# Substitutions in an antibody Fv directed at HypC

The surface covered by this binder is a patch of β-strands and connecting loops toward the N-terminus of HypC, a bacterial hydrogenase assembly protein. Every structure here was computed, and every judgment about binding was drawn from those models without any measurement.

Target sequence: MCLAVPGKIISLKNSNAEVDFNGVKRAVSLDLVPEAKKNDYVLVHAGFAIQVLEPKEAEETLKLFAEIYGKEHKDALSGPLSHVKP

Starting Fv: VH: EVQLVQSGAEVKKPGASVKVSCKASGYTDDSIVIHWVRQAPGQGLEWIGGILPLIDFTKYRRKFQGRVTMTADTSTSTVYMELSSLRSEDTAVYYCTRKLSEDQLSDMAYWGQGTLVTVSS VL: DVQVTQSPSSLSASVGDRVTITCRSSQSLLNEDGDNFLSWYLHKPGKAPQLLIYGASNRASGVPDRFSGSGSGTDFTLTISSLQPEDFATYYCLQFLHMPRTFGQGTKVEIK

Co-folded model of the target and the binder:
């Protein structure tokens, strides 16, 4: 079951980032999206950022996540969006 | 220390497909992207695409989308690149390559020995 | 696509000469963390490319200290302080910050 979860890049180091998933912070590889910058929103799968979201895409994706899982993304790994692919 | 060993040279006719393998040995890591790069005679180096074996995730250069497929067999630490609808301009040496595991600013550090693909009628 | 242009396209030099090759990118290769996403390679016919410099200025393991890299942002330089017989080859820079990854067109360094 594949889940791509939206999160916000809060810091960068080399090709890694610390990503905030609405209060839950995790280290994420940027090897697939080296252009990603601080404050970008990314879709993350299995510890890898797979897509950088444009501002409109990020807004829409976060709204969809909030509708399905609530505001904090706490059930994101068990929900129907676990199969989202880039 | 990592070694990348590629399959041998291929001769193909226009319209055929070729599948090149790249086997990693030594200190392997399925969480590192394997890139494919080619060099046609008299030309420079050209990135084709890459695969992240751990999650079977691929990215291809636009000009190759629709003709290239990259796959991975993590049980044997082997990746494959298949190029279809071959044309004479696809004649090139094809390389697999990956970065150093401990330095993320080093892209394309380990290289396979290259596989010559010749497309001729 | 980000263009990466090397200068010169070719040059002739003698053993012992100082050789300078430049690489200019159409977009900055410097990220917000202050890292430059540029590498230099040596390539000889019949052999795989060899990484020389990564992160614009870091010499790869086993690479002789006559090779050095400098520059930031859009302008980068590879310097060979004293050319040796084994250094006659084609040199490439690679940018890997922007997709797709792109190589410079190459600089051929020839004897004499």
């Amino acid at each position: 079951m594949c889940l791509a979860v939206p999160g916000k890049i809060i810091s960068l180091k080399n090709s890694n980032a610390e990503v905030d998933f609405n209060g839950v912070k995790r280290a994420v590889s940027l090897d697939l999206v080296p252009e990603a910058k601080k404050n970008d929103y990314v879709l993350v799968h299995a510890g890898f950022a797979i897509q950088v979201l444009e501002p409109k895409e990020a807004e829409e994706t976060l709204k969809l996540f909030a509708e399905i899982y609530g505001k904090e993304h706490k059930d994101a790994l068990s929900g129907p969006l676990s199969h989202v692919k880039p | 220390e990592v070694q990348l060993v590629q399959s041998g040279a291929e001769v193909k006719k226009p319209g055929a497909s070729v599948k090149v393998s790249c086997k990693a040995s030594g200190y392997t890591d399925d969480s590192i992207v394997i890139h494919w790069v080619r060099q046609a005679p008299g030309q420079g180096l050209e990135w084709i695409g890459g695969i992240l074996p751990l999650i079977d995730f691929t990215k291809y250069r636009r000009k190759f989308q629709g003709r290239v497929t990259m796959t991975a067999d993590t049980s044997t630490s082997t990746v494959y690149m298949e190029l279809s609808s071959l044309r004479s301009e696809d004649t090139a040496v094809y390389y697999c390559t990956r970065k150093l595991s401990e330095d993320q600013l080093s892209d394309m550090a380990y290289w396979g020995q290259g596989t010559l693909v010749t497309v001729s009628s | 696509d980000v263009q990466v242009t090397q200068s010169p396209s070719s040059l002739s030099a003698s053993v012992g000469d100082r050789v300078t090759i430049t690489c200019r990118s159409s977009q900055s290769l410097l990220n917000e963390d202050g890292d430059n996403f540029l590498s230099w390679y040596l390539h000889k016919p019949g052999k795989a490319p060899q990484l020389l410099i990564y992160g614009a200025s870091n010499r790869a393991s086993g690479v002789p200290d006559r090779f050095s890299g400098s520059g930031s942002g859009t302008d980068f330089t590879l310097t060979i302080s004293s050319l040796q017989p084994e250094d006659f080859a084609t040199y490439y820079c690679l940018q890997f910050l922007h997709m797709p990854r792109t190589f410079g067109q190459g600089t051929k360094v020839e004897i004499k």

Residues are numbered sequentially along each chain, without an antibody numbering scheme. A script chose the substitutions, and each trial was built on and compared with the best design so far, called the reference. The first reference was the starting Fv, which could not be placed reliably on HypC.

## 1. Heavy L105P/light E32Y

Heavy Leu105 in CDR-H3 became proline, and light Glu32 in CDR-L1 became tyrosine. With the starting pose uncertain, neither had assignable contacts. The pair was predicted to be deleterious and was dropped. The variant also lacked a dependable pose, so contacts could not explain the result or single out either substitution.

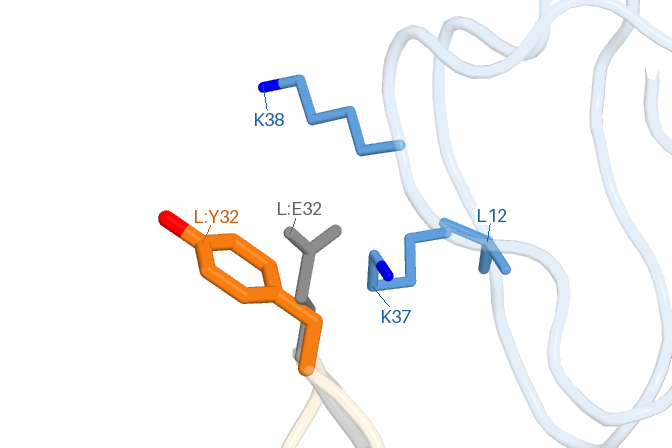
Light E32Y with target Leu12, Lys37 and Lys38, showing the old side chain in gray, the new one in orange and the target's residues in blue. Dashes in these pictures mark polar contacts in a single prediction; the discussion ignores those that don't recur across predictions.

## 2. Light L97Q

Glutamine replaced light Leu97, a CDR-L3 residue with no established partner on the target. This design ranked lower than the reference. Exchanging a hydrophobic side chain for a neutral amide left the placement of the Fv unresolved, with no structural explanation for the decline.

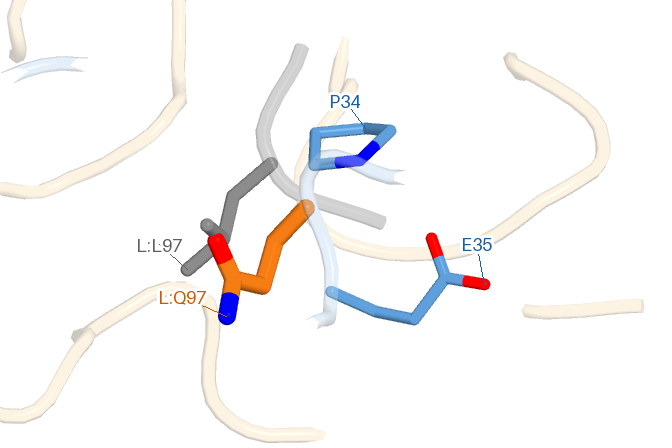
Light L97Q beside target Pro34 and Glu35.

## 3. Light L97Y

The same light Leu97, its contacts still undefined, was changed to tyrosine. The variant was expected to be a weaker binder, and the starting Fv remained the reference. A large aromatic ring settled the pose no more than the amide had, leaving the cause open.

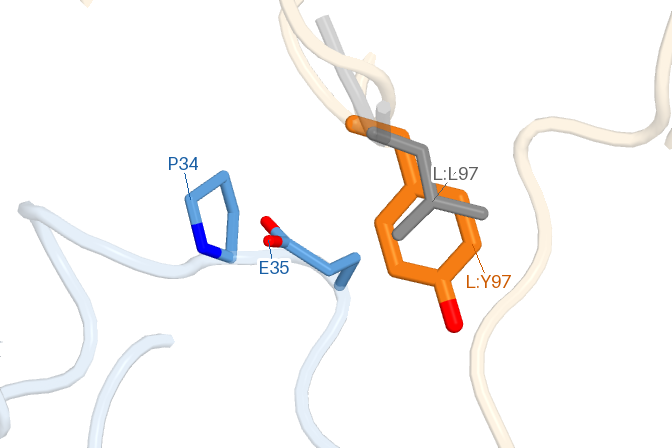
Light L97Y beside target Pro34 and Glu35.

## 4. Heavy E102P/light D33N

Heavy Glu102 in CDR-H3 became proline, and light Asp33 in CDR-L1 became asparagine. Neither acid had a known contact in the reference. The combination was predicted to be strongly beneficial and became the new reference.

The Fv now had a credible position on HypC, with light Asn33 resting against target Leu12 and heavy Pro102 grazing target Asn16. Removing negative charge may have eased the approach to a surface bearing target Asp31 and Glu35, and proline may have stiffened CDR-H3. Because the substitutions arrived together, neither could be given the credit alone.

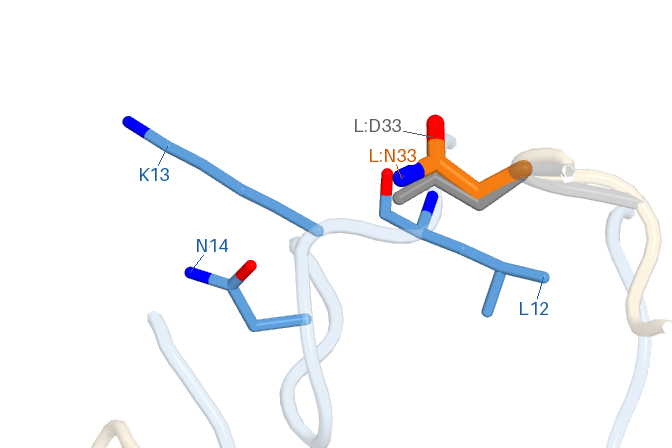
Light D33N with target Leu12, Lys13 and Asn14.

## 5. Light F96N

Light Phe96 in CDR-L3, which made only glancing contact with target Pro34, was replaced by asparagine. The substitution was predicted to be severely damaging and was discarded. The complex no longer had a well-defined arrangement. So marginal a contact hardly accounted for this, and the large aromatic side chain may have mattered more as a support for the surrounding antibody loops.

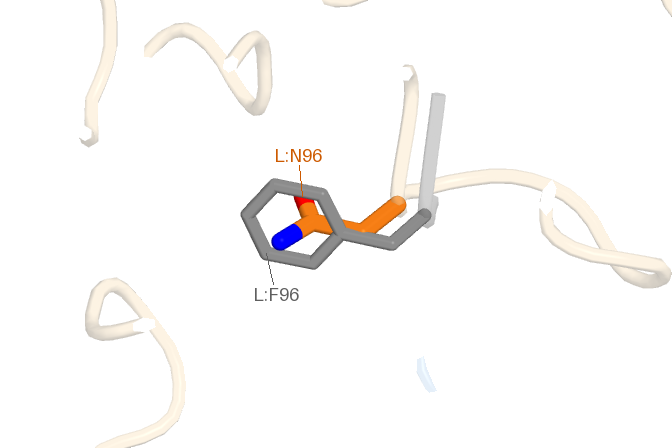
Light F96N, with no target residue near enough to be drawn.

## 6. Heavy K59W

Tryptophan took the place of heavy Lys59 in CDR-H2, which had hydrogen-bonded to the backbone of target Leu32. The design ranked far lower, and lysine was retained.

The indole lay against target Leu32, but the hydrogen bond was gone. Elsewhere, heavy Val33 lost its packing with target Leu32, light Met99 left target Pro34, and light Arg101 lost its bond to the backbone of target Asp31. The rigid, bulky ring probably disturbed the seating of this whole target loop, where a slender lysine could reach the main chain.

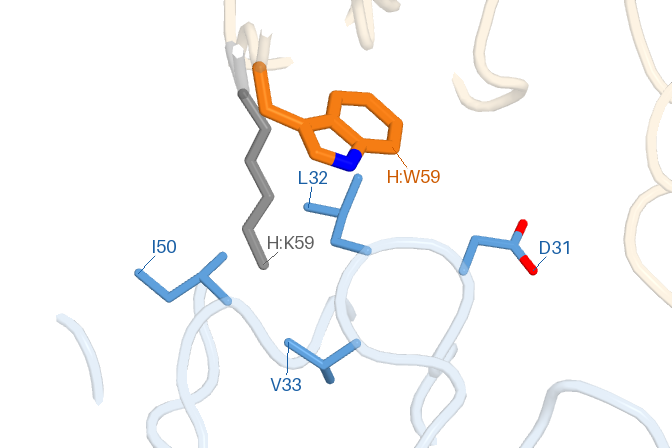
Heavy K59W with target Asp31, Leu32, Val33 and Ile50.

## 7. Heavy I55H/light H98R

Heavy Ile55 in CDR-H2, which sat against target His45, became histidine. Light His98 in CDR-L3, which just brushed target Glu35, became arginine. The result was expected to be a much weaker binder and was not kept.

No trustworthy pose remained to inspect. A polar imidazole may have served poorly in place of the aliphatic contact at heavy position 55, but the arginine could equally have been responsible.

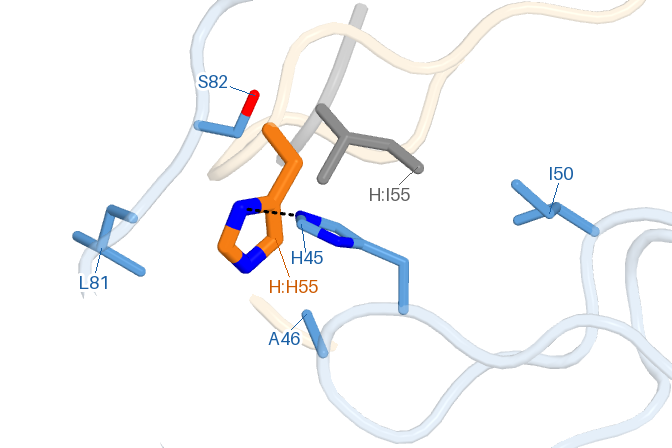
Heavy I55H with nearby target residues, including His45, Ala46 and Ile50.

## 8. Light L97R

Light Leu97 was changed to arginine. In the current reference, the leucine formed a main-chain hydrogen bond with the backbone of target Glu35. The substitution was predicted to be advantageous and was carried forward with heavy E102P/light D33N.

Light Arg97 kept that bond, added one to the backbone of target Pro34 and packed against target Glu35. Its reach and hydrogen-bond donors likely suited this loop, and positive charge is plausible beside a glutamate, although no salt bridge was modelled. Glutamine and tyrosine lack that charge, but they had been tried before the Fv had a settled pose, so the comparison was imperfect.

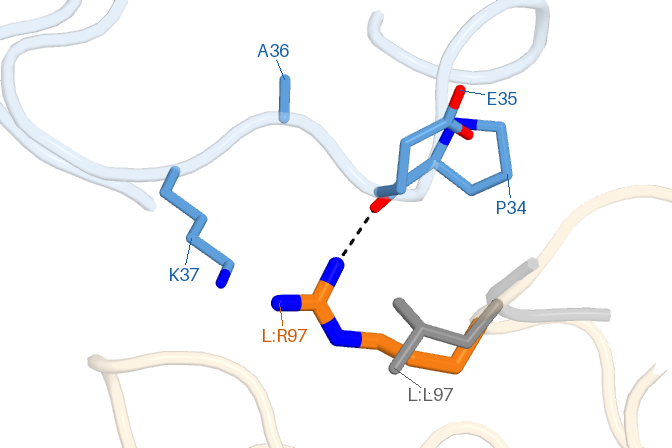
Light L97R along target Pro34, Glu35, Ala36 and Lys37.

## 9. Heavy I55V/light F96W

Heavy Ile55, in contact with target His45, was shortened to valine, while light Phe96, at the fringe of target Pro34, was enlarged to tryptophan. Together they were predicted to be neutral, and the reference stood.

Heavy Val55 met target His45 and Ala46, and light Trp96 reached target Ser15, Asp31 and Pro34. Heavy Val33 also gained target Phe48, and light Phe37 gained target Pro34. The added packing brought no evident advantage. Preserving aliphatic and aromatic character may explain why these positions accepted change here, though opposing effects could have cancelled.

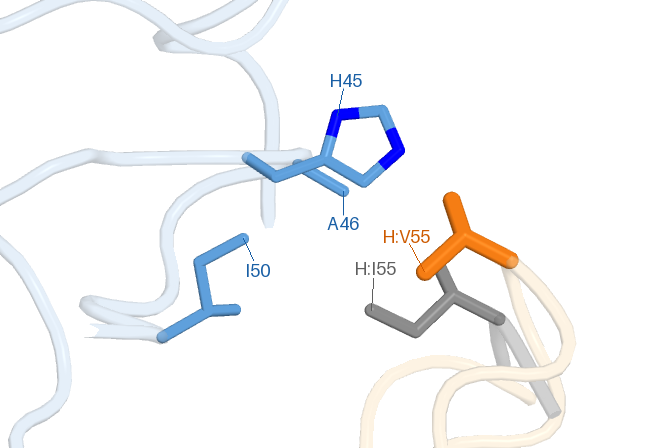
Heavy I55V with target His45, Ala46 and Ile50.

## 10. Heavy L52D/F57I

In CDR-H2, heavy Leu52 became aspartate and heavy Phe57 became isoleucine. The leucine had nestled against target Leu32 and Phe48, and the phenylalanine against target Leu32 and Ile50. This pair was predicted to be highly deleterious and was set aside.

The Fv could no longer be positioned with confidence. Burying a carboxylate against hydrophobic side chains is costly, which made the aspartate a natural suspect, but its effect was not separated from the loss of the aromatic ring.

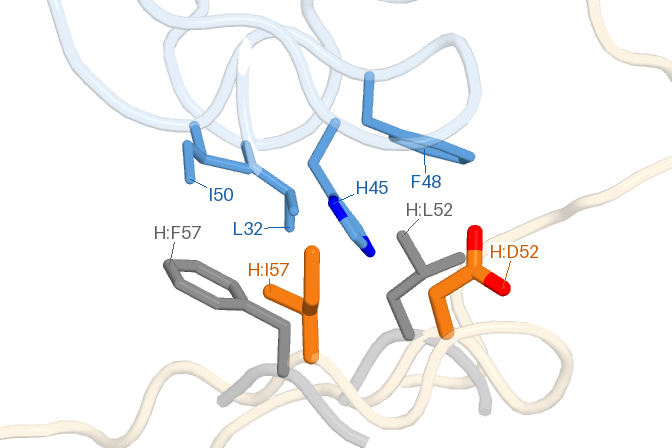
Heavy L52D/F57I with target Leu32, His45, Phe48 and Ile50.

## 11. Heavy S31R

Arginine replaced heavy Ser31 in CDR-H1, which had only skimmed target Phe48. The design ranked about level with the reference and was not adopted.

Heavy Arg31 lay against target Phe48 and hydrogen-bonded to the backbone of target Ala46, while light Asn33 picked up target Lys13. However, packing was lost between heavy Lys99 and target Asp31, and between light Phe37 and target Ser15. The gains and losses appeared to offset one another.

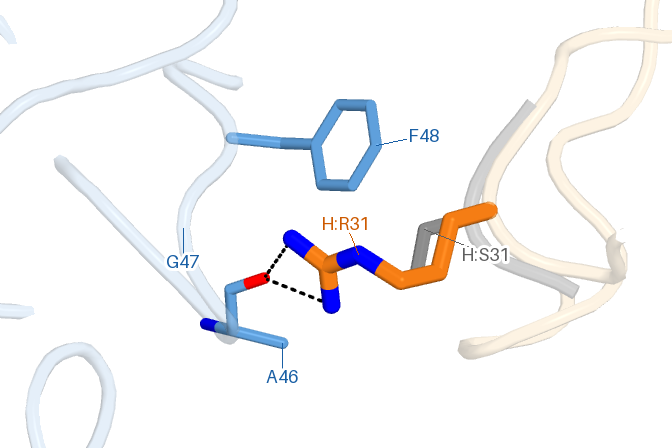
Heavy S31R with target Ala46, Gly47 and Phe48.

## 12. Heavy V33L/light R97V

Heavy Val33 in CDR-H1, which touched target Leu32, became leucine. Light Arg97, which bonded to the backbone of target Pro34 and Glu35 and leaned on the latter, became valine. The variant was expected to be a weaker binder, so neither change was kept.

Light Val97 retained only the main-chain bond to target Glu35, giving up what arginine had added. Heavy Leu33 contacted target Asp31 as well as Leu32, and heavy Asp107 now sat close to the similarly charged target Asp31. The lost arginine contacts, this repulsion, or both could have contributed.

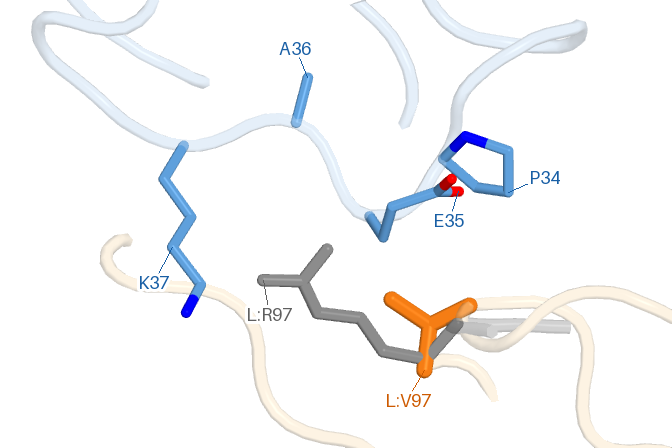
Light R97V along target Pro34, Glu35, Ala36 and Lys37.

## 13. Heavy F57Y

Heavy Phe57, lying against target Leu32 and Ile50, was changed to tyrosine. The substitution was predicted to be tolerated without a clear gain, leaving the reference unchanged.

Heavy Tyr57 preserved that packing and added a hydrogen bond to the backbone of target Ile50. Meanwhile, light Arg97 lost its main-chain bond to target Glu35, and the backbone of light Met99 bonded to that residue instead. The ring common to phenylalanine and tyrosine seemed to do the useful work.

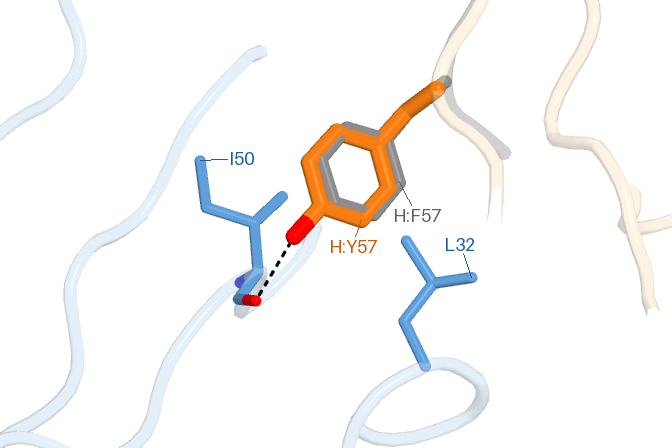
Heavy F57Y with target Leu32 and Ile50.

## 14. Light D35Y

Tyrosine replaced light Asp35 in CDR-L1, which had packed against target Asn14 and hydrogen-bonded to its backbone. The design ranked much lower and was dropped.

Light Tyr35 found no consistent partner on HypC. Light Asn31 also lost its bond to the backbone of target Asn14, and light Phe37 came away from target Ser15. The short aspartate probably anchored a close-fitting polar network that could not accommodate a large ring.

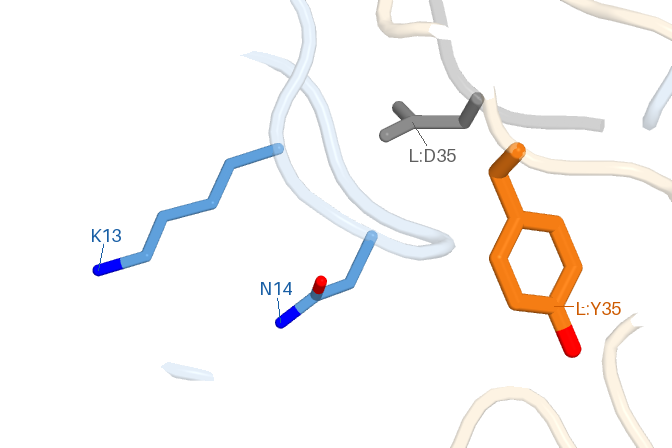
Light D35Y with target Lys13 and Asn14.

## 15. Light E32R

Light Glu32 was changed to arginine. The glutamate had lain against target Lys37 and Lys38, with a hydrogen bond to the backbone of the latter. The charge reversal was predicted to be very damaging, and the reference was retained.

The model lost its defined binding mode, plausibly because a positive side chain now faced the target lysines. Tyrosine here had also been part of a lower-ranked design in trial 1, though alongside another substitution.

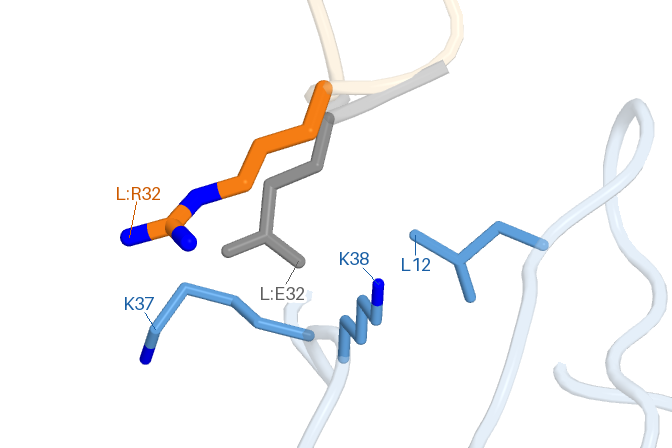
Light E32R with target Leu12, Lys37 and Lys38.

## The resulting design

The best design was that of trial 8, carrying heavy E102P and light D33N/L97R. It ranked far higher than the starting Fv, and its interface was predicted with moderate confidence.

Final Fv: VH: EVQLVQSGAEVKKPGASVKVSCKASGYTDDSIVIHWVRQAPGQGLEWIGGILPLIDFTKYRRKFQGRVTMTADTSTSTVYMELSSLRSEDTAVYYCTRKLSPDQLSDMAYWGQGTLVTVSS VL: DVQVTQSPSSLSASVGDRVTITCRSSQSLLNENGDNFLSWYLHKPGKAPQLLIYGASNRASGVPDRFSGSGSGTDFTLTISSLQPEDFATYYCLQFRHMPRTFGQGTKVEIK

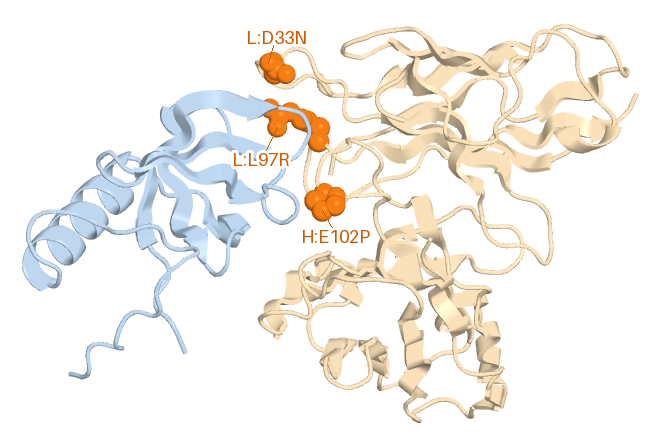
The whole final complex, with HypC in pale blue, the Fv in pale orange and the side chains that differ from the start as orange spheres.

## What HypC wants from a binder

The predictions favored a hydrophobic CDR-H2 over target Leu32, His45, Ala46, Phe48 and Ile50. Heavy Leu52, Leu54 and Ile55 supplied aliphatic packing, helped by heavy Val33 from CDR-H1, and heavy position 57 accepted either phenylalanine or tyrosine.

Along the target loop from Asp31 to Glu35, they favored long, basic side chains. Heavy Lys59, light Arg97 and light Arg101 bonded to its backbone, while heavy Lys99 formed a salt bridge with target Asp31. Near target Leu12 and Asn14, the preferred design used the small polar light Asn31, Asn33 and Asp35, and the backbone of heavy Pro102 bonded to target Asn16 in the final model. Beside target Lys37 and Lys38, the acidic light Glu32 was favored.

The models argued against bulky rings at heavy 59 or light 35, positive charge at light 32, and a small polar residue at light 96. Less certainly, because the evidence came from paired substitutions, they disfavored polar or charged residues at heavy 52 and 55. Extra contacts alone did not ensure a higher rank, and the safest course in these predictions was to preserve the bonds to the target backbone while matching charge locally.